Designing a small binder for a streptococcal PRD domain/PTS system IIA domain protein

The binder covers a surface of helices, loops and a short stretch of strand, where hydrophobic side chains lie among charged ones. The target is the PRD domain/PTS system IIA domain protein of Streptococcus dysgalactiae, or possibly one domain of it, and the binder is a helical protein of 70 residues. All structures and effects on binding described here come from computation, not from experiment.

Target sequence: MVSPVLTNDELDNIQKLYLDLTKGNRKVLSIVHDDYDAKQALLKDLIQQEVYLHQALTSQEDCLRFLAQHAFSENRDNPGYLTSILQREKMGSTSVYTGIALPHANPEMVGRSQLSLLTLKEPVIWGKNRVKVVMLISIKEGEEELYKEALVHLYSKIDNEAFIDSLSQTADEKAFIELLLKKEED

Starting binder sequence: HSEKLRKIRILIFMLQTLYGVSPGEVEDFLEERGFDLDELDDDEAEAIVDFLEEFEDEIAARRRRRRRRR

This is the structural model for those sequences.
């Protein structure tokens, strides 16, 4: 009989195998007993070490072009991808929380779901705010149900100025990802 | 009040990032139901949370039907 409680390593392996074989199917998530661990495994898969620390970029457009240029080829090589990101920013600033900007691509222009993260040596003006962290959100059309709960949880977590400041000061990519995915303290 | 406004902001951002809904589309949807995001009381904020969840359900259902059709 298989135990209903899985270790973090076992959970991670199951999530990776499922994502490699079939995407968008929520049945695999039903074997996970800790909803928090499932959300963290999905977020880890989205990031795939795409974290760029302490960049000397000085404008919103430079940040967006940098992240789009470094995206997975399924996104970078789609000419509508960067265009949709830039068009969205023209509709209104994506700096909805203190210290962080959350630019995003139109899901129809995303070839592979990913989160791309960067921190800045100096804050950059983003609408009316100064940001130290930029998270480019690219979720492929049809995968919204797979990532919805994990992303909504992440959005609630980053609404914390002290947390964003801590993220902006991390020394390496592993430390950044560990802090970002750390279980919230009450 | 402030917790409901925070939830509204998260739901709007979820709609934008997962479904490609523009800020203008959110405004239009809420105006059709008589809401003004600039002047909300607590009852209105709760109603908006409910409507945004319905909006997501409608969009998700439309996209599932569109994907099944060719």
């Amino acid at each position: 009989m298989v135990s209903p409680v899985l270790t973090n390593d076992e959970l991670d392996n199951i999530q990776k195998l499922y994502l490699d074989l079939t995407k968008g199917n929520r049945k695999v998530l039903s074997i996970v007993h800790d909803d928090y661990d499932a959300k963290q495994a999905l977020l880890k898969d989205l990031i795939q070490q795409e974290v760029y620390l302490h960049q000397a970029l000085t404008s919103q457009e430079d940040c967006l072009r940098f992240l789009a240029q470094h995206a997975f080829s399924e996104n970078r090589d789609n000419p509508g991808y960067l265009t949709s990101i830039l068009q969205r920013e023209k509709m209104g600033s994506t700096s909805v929380y203190t210290g962080i900007a959350l630019p995003h691509a139109n899901p129809e222009m995303v070839g592979r779901s990913q989160l791309s993260l960067l921190t800045l040596k100096e804050p950059v003006i983003w609408g009316k705010n100064r940001v130290k962290v930029v998270m480019l959100i690219s979720i492929k059309e049809g995968e919204e149900e797979l990532y919805k709960e994990a992303l909504v949880h992440l959005y609630s977590k980053i609404d914390n100025e002290a947390f964003i400041d801590s993220l902006s000061q991390t020394a390496d990519e592993k430390a950044f990802i560990e802090l970002l995915l750390k279980k919230e303290e009450d | 009040h402030s917790e409901k406004l925070r939830k509204i902001r998260i739901l709007i951002f979820m709609l934008q990032t997962l479904y490609g809904v523009s800020p203008g589309e959110v405004e239009d949807f809420l105006e059709e139901r008589g809401f003004d995001l600039d002047e909300l009381d607590d009852d209105e904020a709760e109603a908006i949370v409910d409507f945004l969840e319905e909006f997501e359900d409608e969009i998700a259902a439309r996209r599932r039907r569109r994907r099944r059709r060719r």

Each variant is compared with the template, the best design so far, and its substitutions are carried forward only where stated. Substitutions always refer to the binder.

1. What happens with P23M in helix 2 and R67H in helix 3? Prediction: affinity falls. Proline rests against target R88 and M91, whereas methionine only grazes M91. Histidine gives up arginine's salt bridge to target E144 for a hydrogen bond to E141. Either loss could matter, even though binder R63 takes over the bridge.

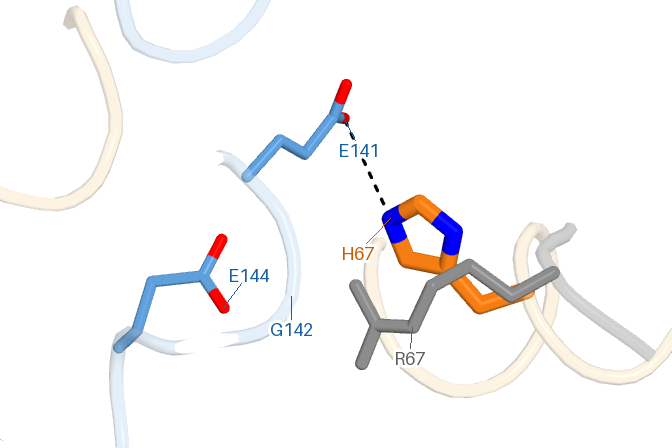
R67H near target E141, G142 and E144, with the old side chain gray, the new one orange and target residues blue. In every panel, a dashed line is a polar contact in that particular model; only those that persist from model to model count as bonds in the text.

2. How does the binder take F13Y in helix 1 with R64A in helix 3? Prediction: affinity is about the same. The ring at 13 keeps target L102 and Y155 and trades H104 and I137 for V96. Alanine cannot form the salt bridge to target E145, which suggests that this bridge is dispensable.

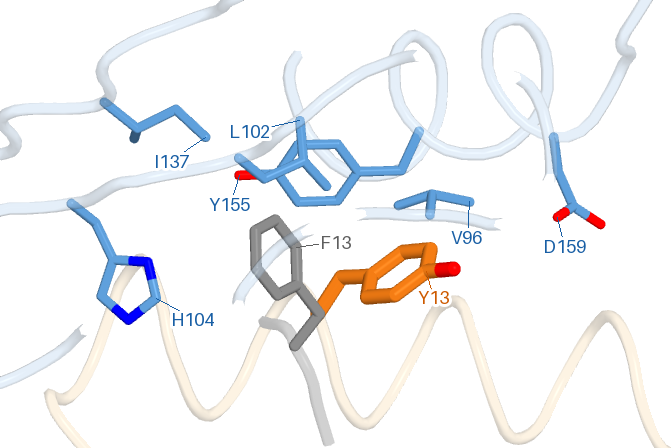
F13Y among target V96, L102, H104, I137 and Y155.

3. What follows from L18H in helix 1 and R67K? Prediction: the pair is expected to hurt. Leucine lies against target I139, E144 and K148. Histidine leaves K148 and hydrogen-bonds to the E144 backbone and Y155, while binder T17 loses its own bond to Y155. Lysine at 67 shifts from target E144 to E141. The new polar contacts apparently do not repay those lost.

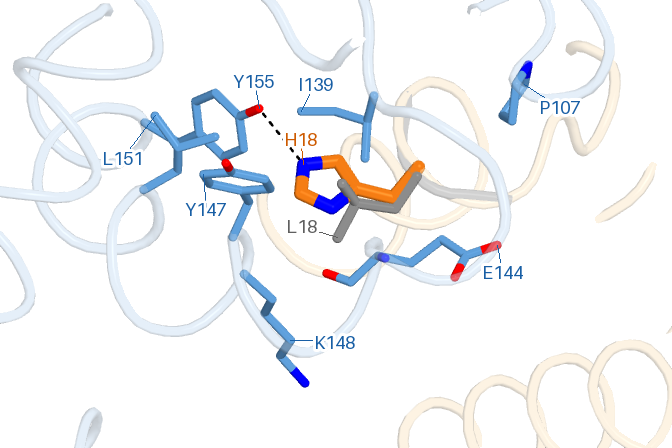
L18H beside target I139, E144, K148 and Y155.

4. What if helix 1 carries M14W and Q16H? Prediction: affinity is much lower. Tryptophan extends methionine's contact with target V152 to K148 and L151, and histidine adds M91, G92 and H104 to glutamine's partner, R88. But the binder shifts, separating its T17 from target Y155 and its I10 from S156. The larger rings may gain their contacts at the expense of the whole helix's fit.

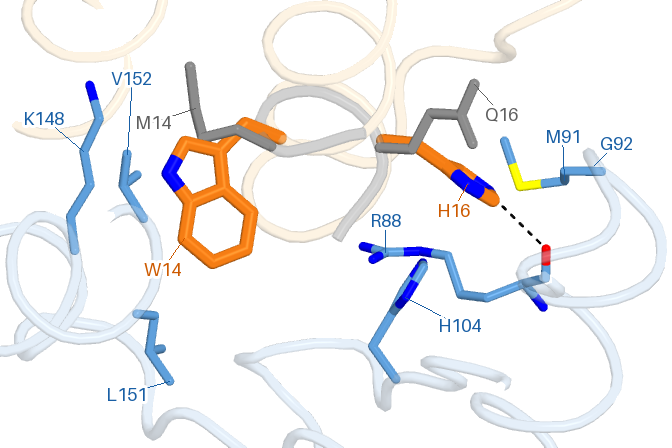
Q16H and M14W near target R88, H104, K148 and V152, with the old binder laid onto the new pose.

5. How do F13H and P23A fare? Prediction: affinity drops. Histidine retains target L102 and Y155 but loses H104 and I137, and alanine has no lasting contact where proline met R88 and M91. A smaller, more polar ring may suit the greasy site poorly, though the loss of proline could equally be responsible.

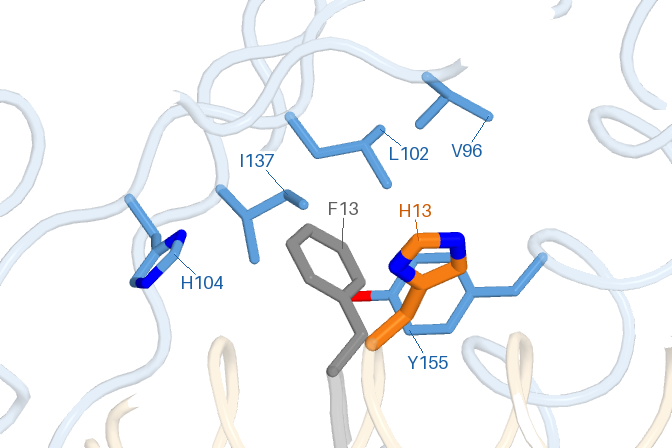
F13H with target L102, H104, I137 and Y155.

6. What comes of L18G with P23E? Prediction: affinity falls sharply. The model cannot place this variant reliably, so its contacts are unknown. Glycine removes the side chain that met target I139, E144 and K148 and tends to destabilize helices, while glutamate puts a charge in place of proline's nonpolar ring.

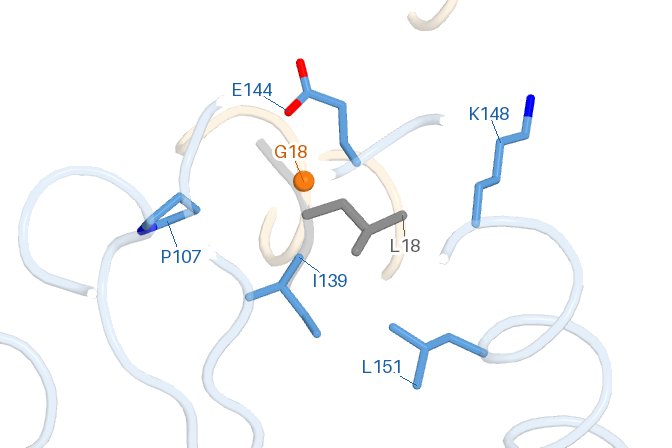
L18G near target I139, E144 and K148, with the variant laid onto the template's pose.

7. And L18F with G20Q, in the loop after helix 1? Prediction: these are expected to hurt badly. No trustworthy binding arrangement emerges. Phenylalanine may be too bulky for leucine's place, or glutamine may disturb the turn where glycine skims target P107, but neither idea can be checked.

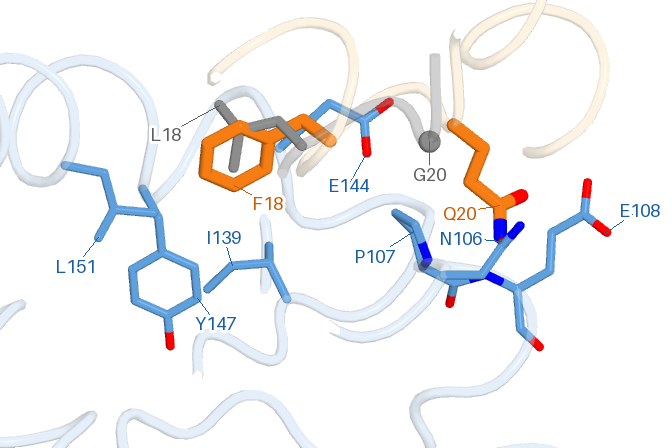
L18F and G20Q near target P107, I139 and E144, with the variant laid onto the template's pose.

8. What is the effect of R6K in helix 1 with R64W? Prediction: affinity hardly changes. Arginine at 6 forms a salt bridge with target D159 and a hydrogen bond to the S156 backbone, while lysine only brushes both. Tryptophan drops the bridge to target E145. These peripheral interactions seem to contribute little, perhaps because water competes for exposed charges.

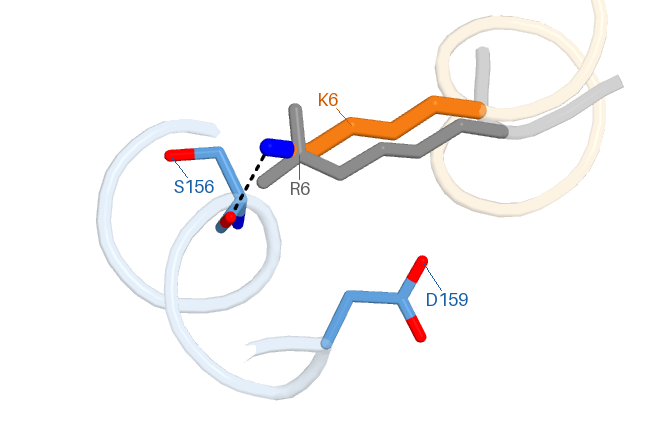
R6K beside target S156 and D159.

9. Where do L18I and P23K lead? Prediction: affinity is far lower. Isoleucine keeps leucine's target partners and adds L151, while lysine loses proline's hold on R88 and M91. The contacts alone hardly explain so large a fall. Isoleucine's branching may fit the helix less well, or lysine may be repelled by target R88.

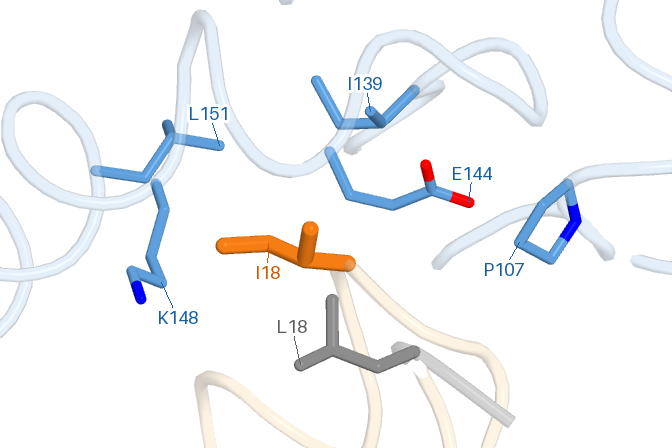
L18I among target I139, E144, K148 and L151.

10. What about L18K with F29Y in helix 2? Prediction: affinity falls steeply. The binder's position is too uncertain to read contacts from. F29 has no steady target partner in the template, so suspicion leans toward the new charge at 18, near target I139 and K148, although tyrosine could affect the binder's own fold.

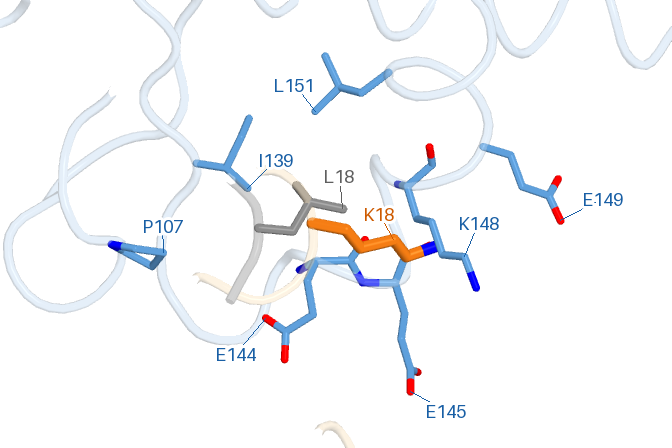
L18K near target I139, E144 and K148, with the variant laid onto the template's pose.

11. How do R6D and R9K, both in helix 1, work out? Prediction: affinity is essentially unchanged. Aspartate replaces a salt bridge to target D159 with a like charge close by. Lysine at 9 keeps its own bridge to D159 but loses arginine's contact with Y97. Tolerance of a charge reversal again suggests that position 6 matters little.

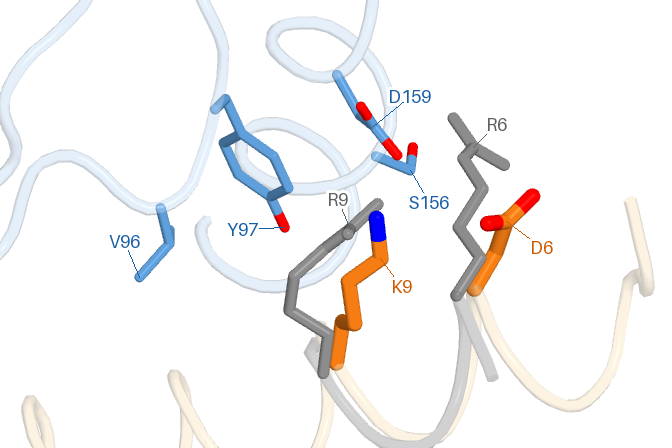
R6D and R9K near target Y97, S156 and D159.

12. What do S22T, in the loop before helix 2, and F51L in helix 3 bring? Prediction: affinity rises. Serine scarcely reaches target M91, but threonine, with its extra methyl group, settles against it. Neither residue at 51 has a steady target contact, so any effect there is probably indirect. The credit cannot be divided, and both substitutions enter the template.

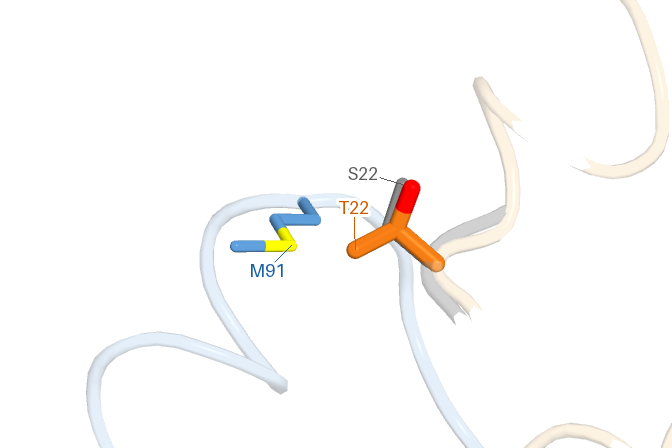
S22T beside target M91, with the old binder laid onto the new pose.

13. What happens when helix 1 takes R9M and F13I? Prediction: the pair is expected to help. Methionine exchanges the salt bridge to target D159 for contact with V96. In the current template F13 meets target V96, L102 and Y155, and isoleucine keeps these and adds Y97. Together the two nonpolar chains plausibly cover this hydrophobic patch better. Both are carried forward.

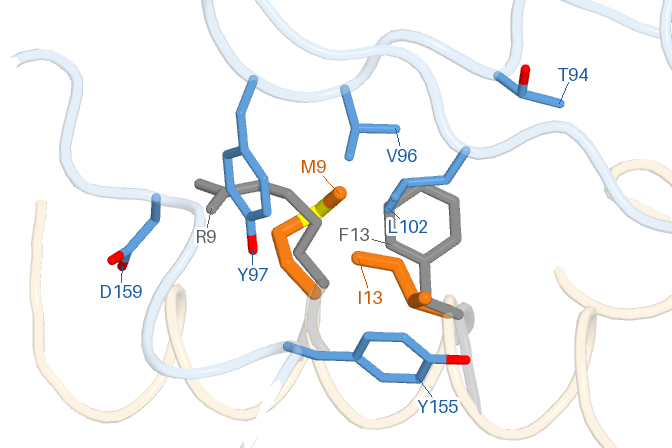
F13I and R9M near target V96, Y97, L102, Y155 and D159.

14. What if I13F restores the ring, alongside G20L? Prediction: affinity is lower. Phenylalanine keeps isoleucine's target partners and adds I158, and leucine reaches R88 and N106. Meanwhile binder P23 loses target R88 and M91. That loss may outweigh the gains, but this pair does not isolate isoleucine's worth.

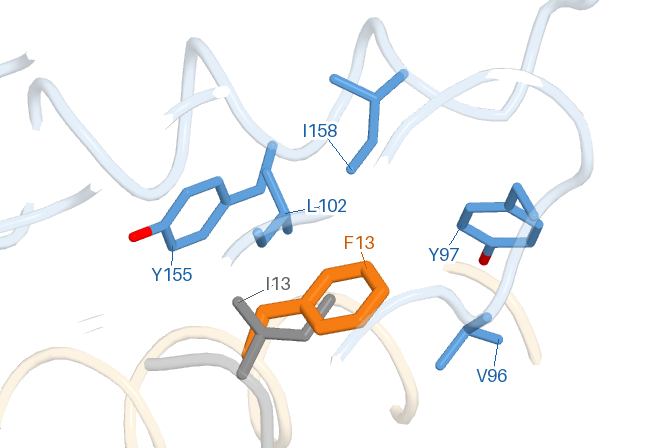
I13F among target V96, Y97, L102, Y155 and I158.

15. How does G20Y fare with E27K in helix 2? Prediction: affinity holds about level. Where glycine skims target P107, tyrosine spreads over S84, R88, A105, N106 and P107 and hydrogen-bonds to the S84 backbone. Position 27 makes no steady contact either way. Binder P23 loses target M91, which may offset the added surface.

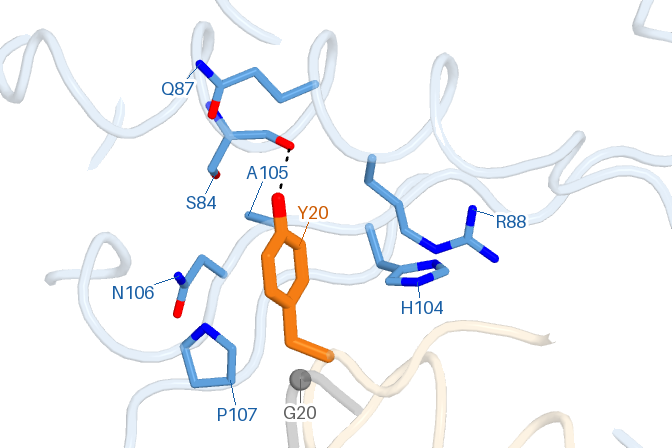
G20Y near target S84, R88, A105, N106 and P107.

16. What results from E56K and R64M in helix 3? Prediction: affinity declines. Lysine turns a salt bridge with target K148 into a meeting of like charges, and methionine drops the bridge to E145. Binder M9 and I13 also slip off target V96. Since earlier variants tolerate changes at 64, the reversal at 56 is the likelier cause.

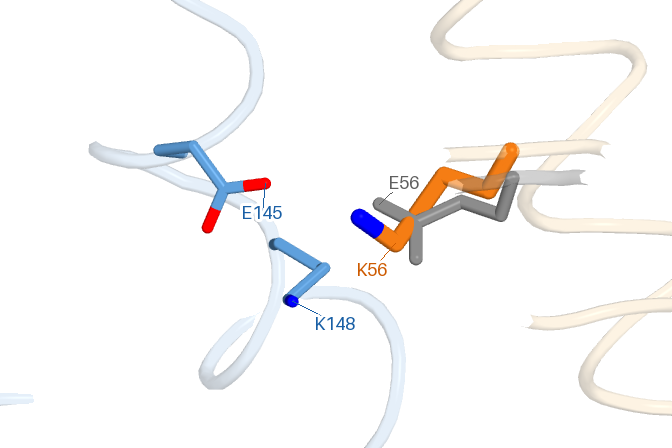
E56K near target E145 and K148.

17. What about M14L with F35Y, in the loop after helix 2? Prediction: affinity stays much the same. Leucine meets target K148 and V152 just as methionine does in this template, and position 35 has no steady target contact before or after. A hydrophobic side chain of similar size seems sufficient at 14.

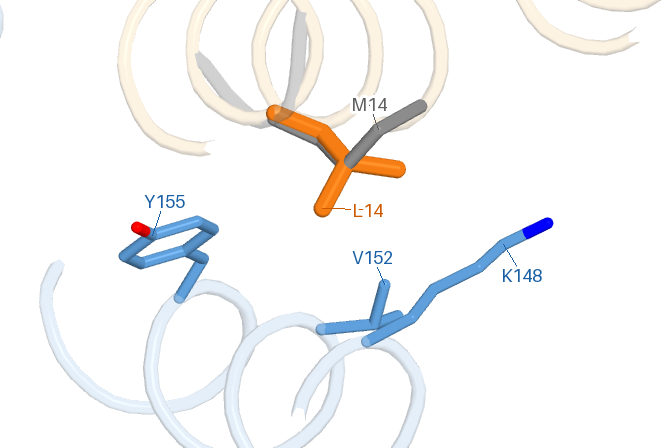
M14L beside target K148, V152 and Y155.

18. How does G20Y do when paired with G24A in helix 2? Prediction: there is no clear change in affinity. Tyrosine makes the same contacts as in variant 15, binder P23 again loses target M91, and position 24 forms no lasting contact. The repeat suggests that tyrosine's extra surface brings no net benefit.

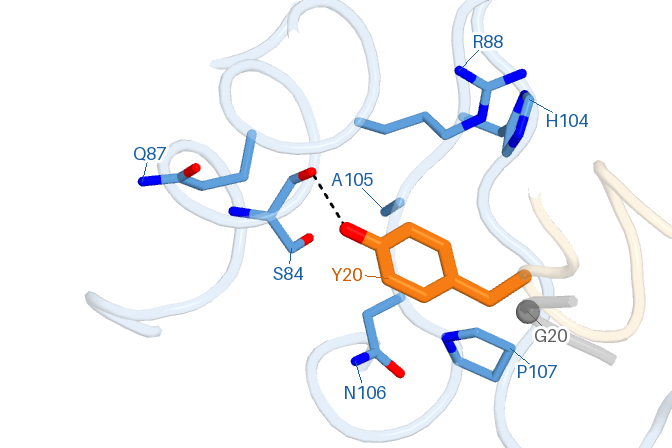
G20Y with target S84, R88, N106 and P107.

The best design overall is variant 13, which carries R9M, F13I, S22T and F51L. Its predicted affinity is far higher than that of the starting binder, and its interface is modelled with confidence.

Final binder sequence: HSEKLRKIMILIIMLQTLYGVTPGEVEDFLEERGFDLDELDDDEAEAIVDLLEEFEDEIAARRRRRRRRR

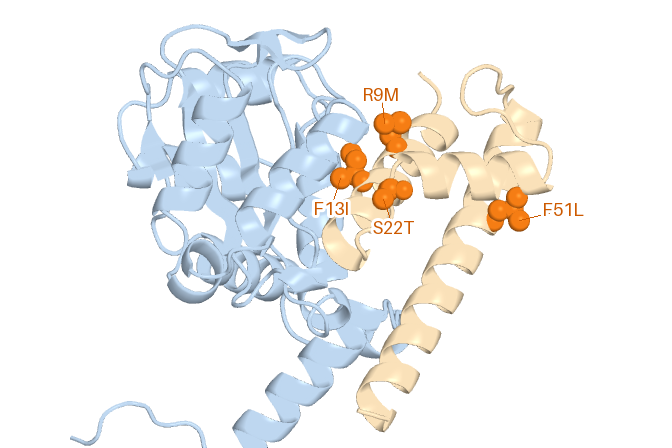
The final complex, with the target pale blue, the binder pale orange and side chains that differ from the start as orange spheres.

The predictions favor a binder whose first helix lays moderately sized nonpolar side chains along the target. Binder M9 and I13 together cover target V96, Y97, L102 and Y155, I10 adjoins Y155 and S156, and methionine or leucine at 14 meets K148 and V152. Binder T17 hydrogen-bonds to target Y155 and Q16 to R88, while T22 and P23 cover M91. Among the charges, the predictions favor an acid at 56 facing target K148 and, less certainly, arginine at 67 near E144. Positions 6 and 64 appear forgiving.

Leucine at 18 and proline at 23 are best kept, since every variant replacing either has lower predicted affinity, although each also carries a second substitution. The predictions likewise argue against a positive charge at 56 and against combining bulky rings at 14 and 16, and they offer no reward for enlarging position 20.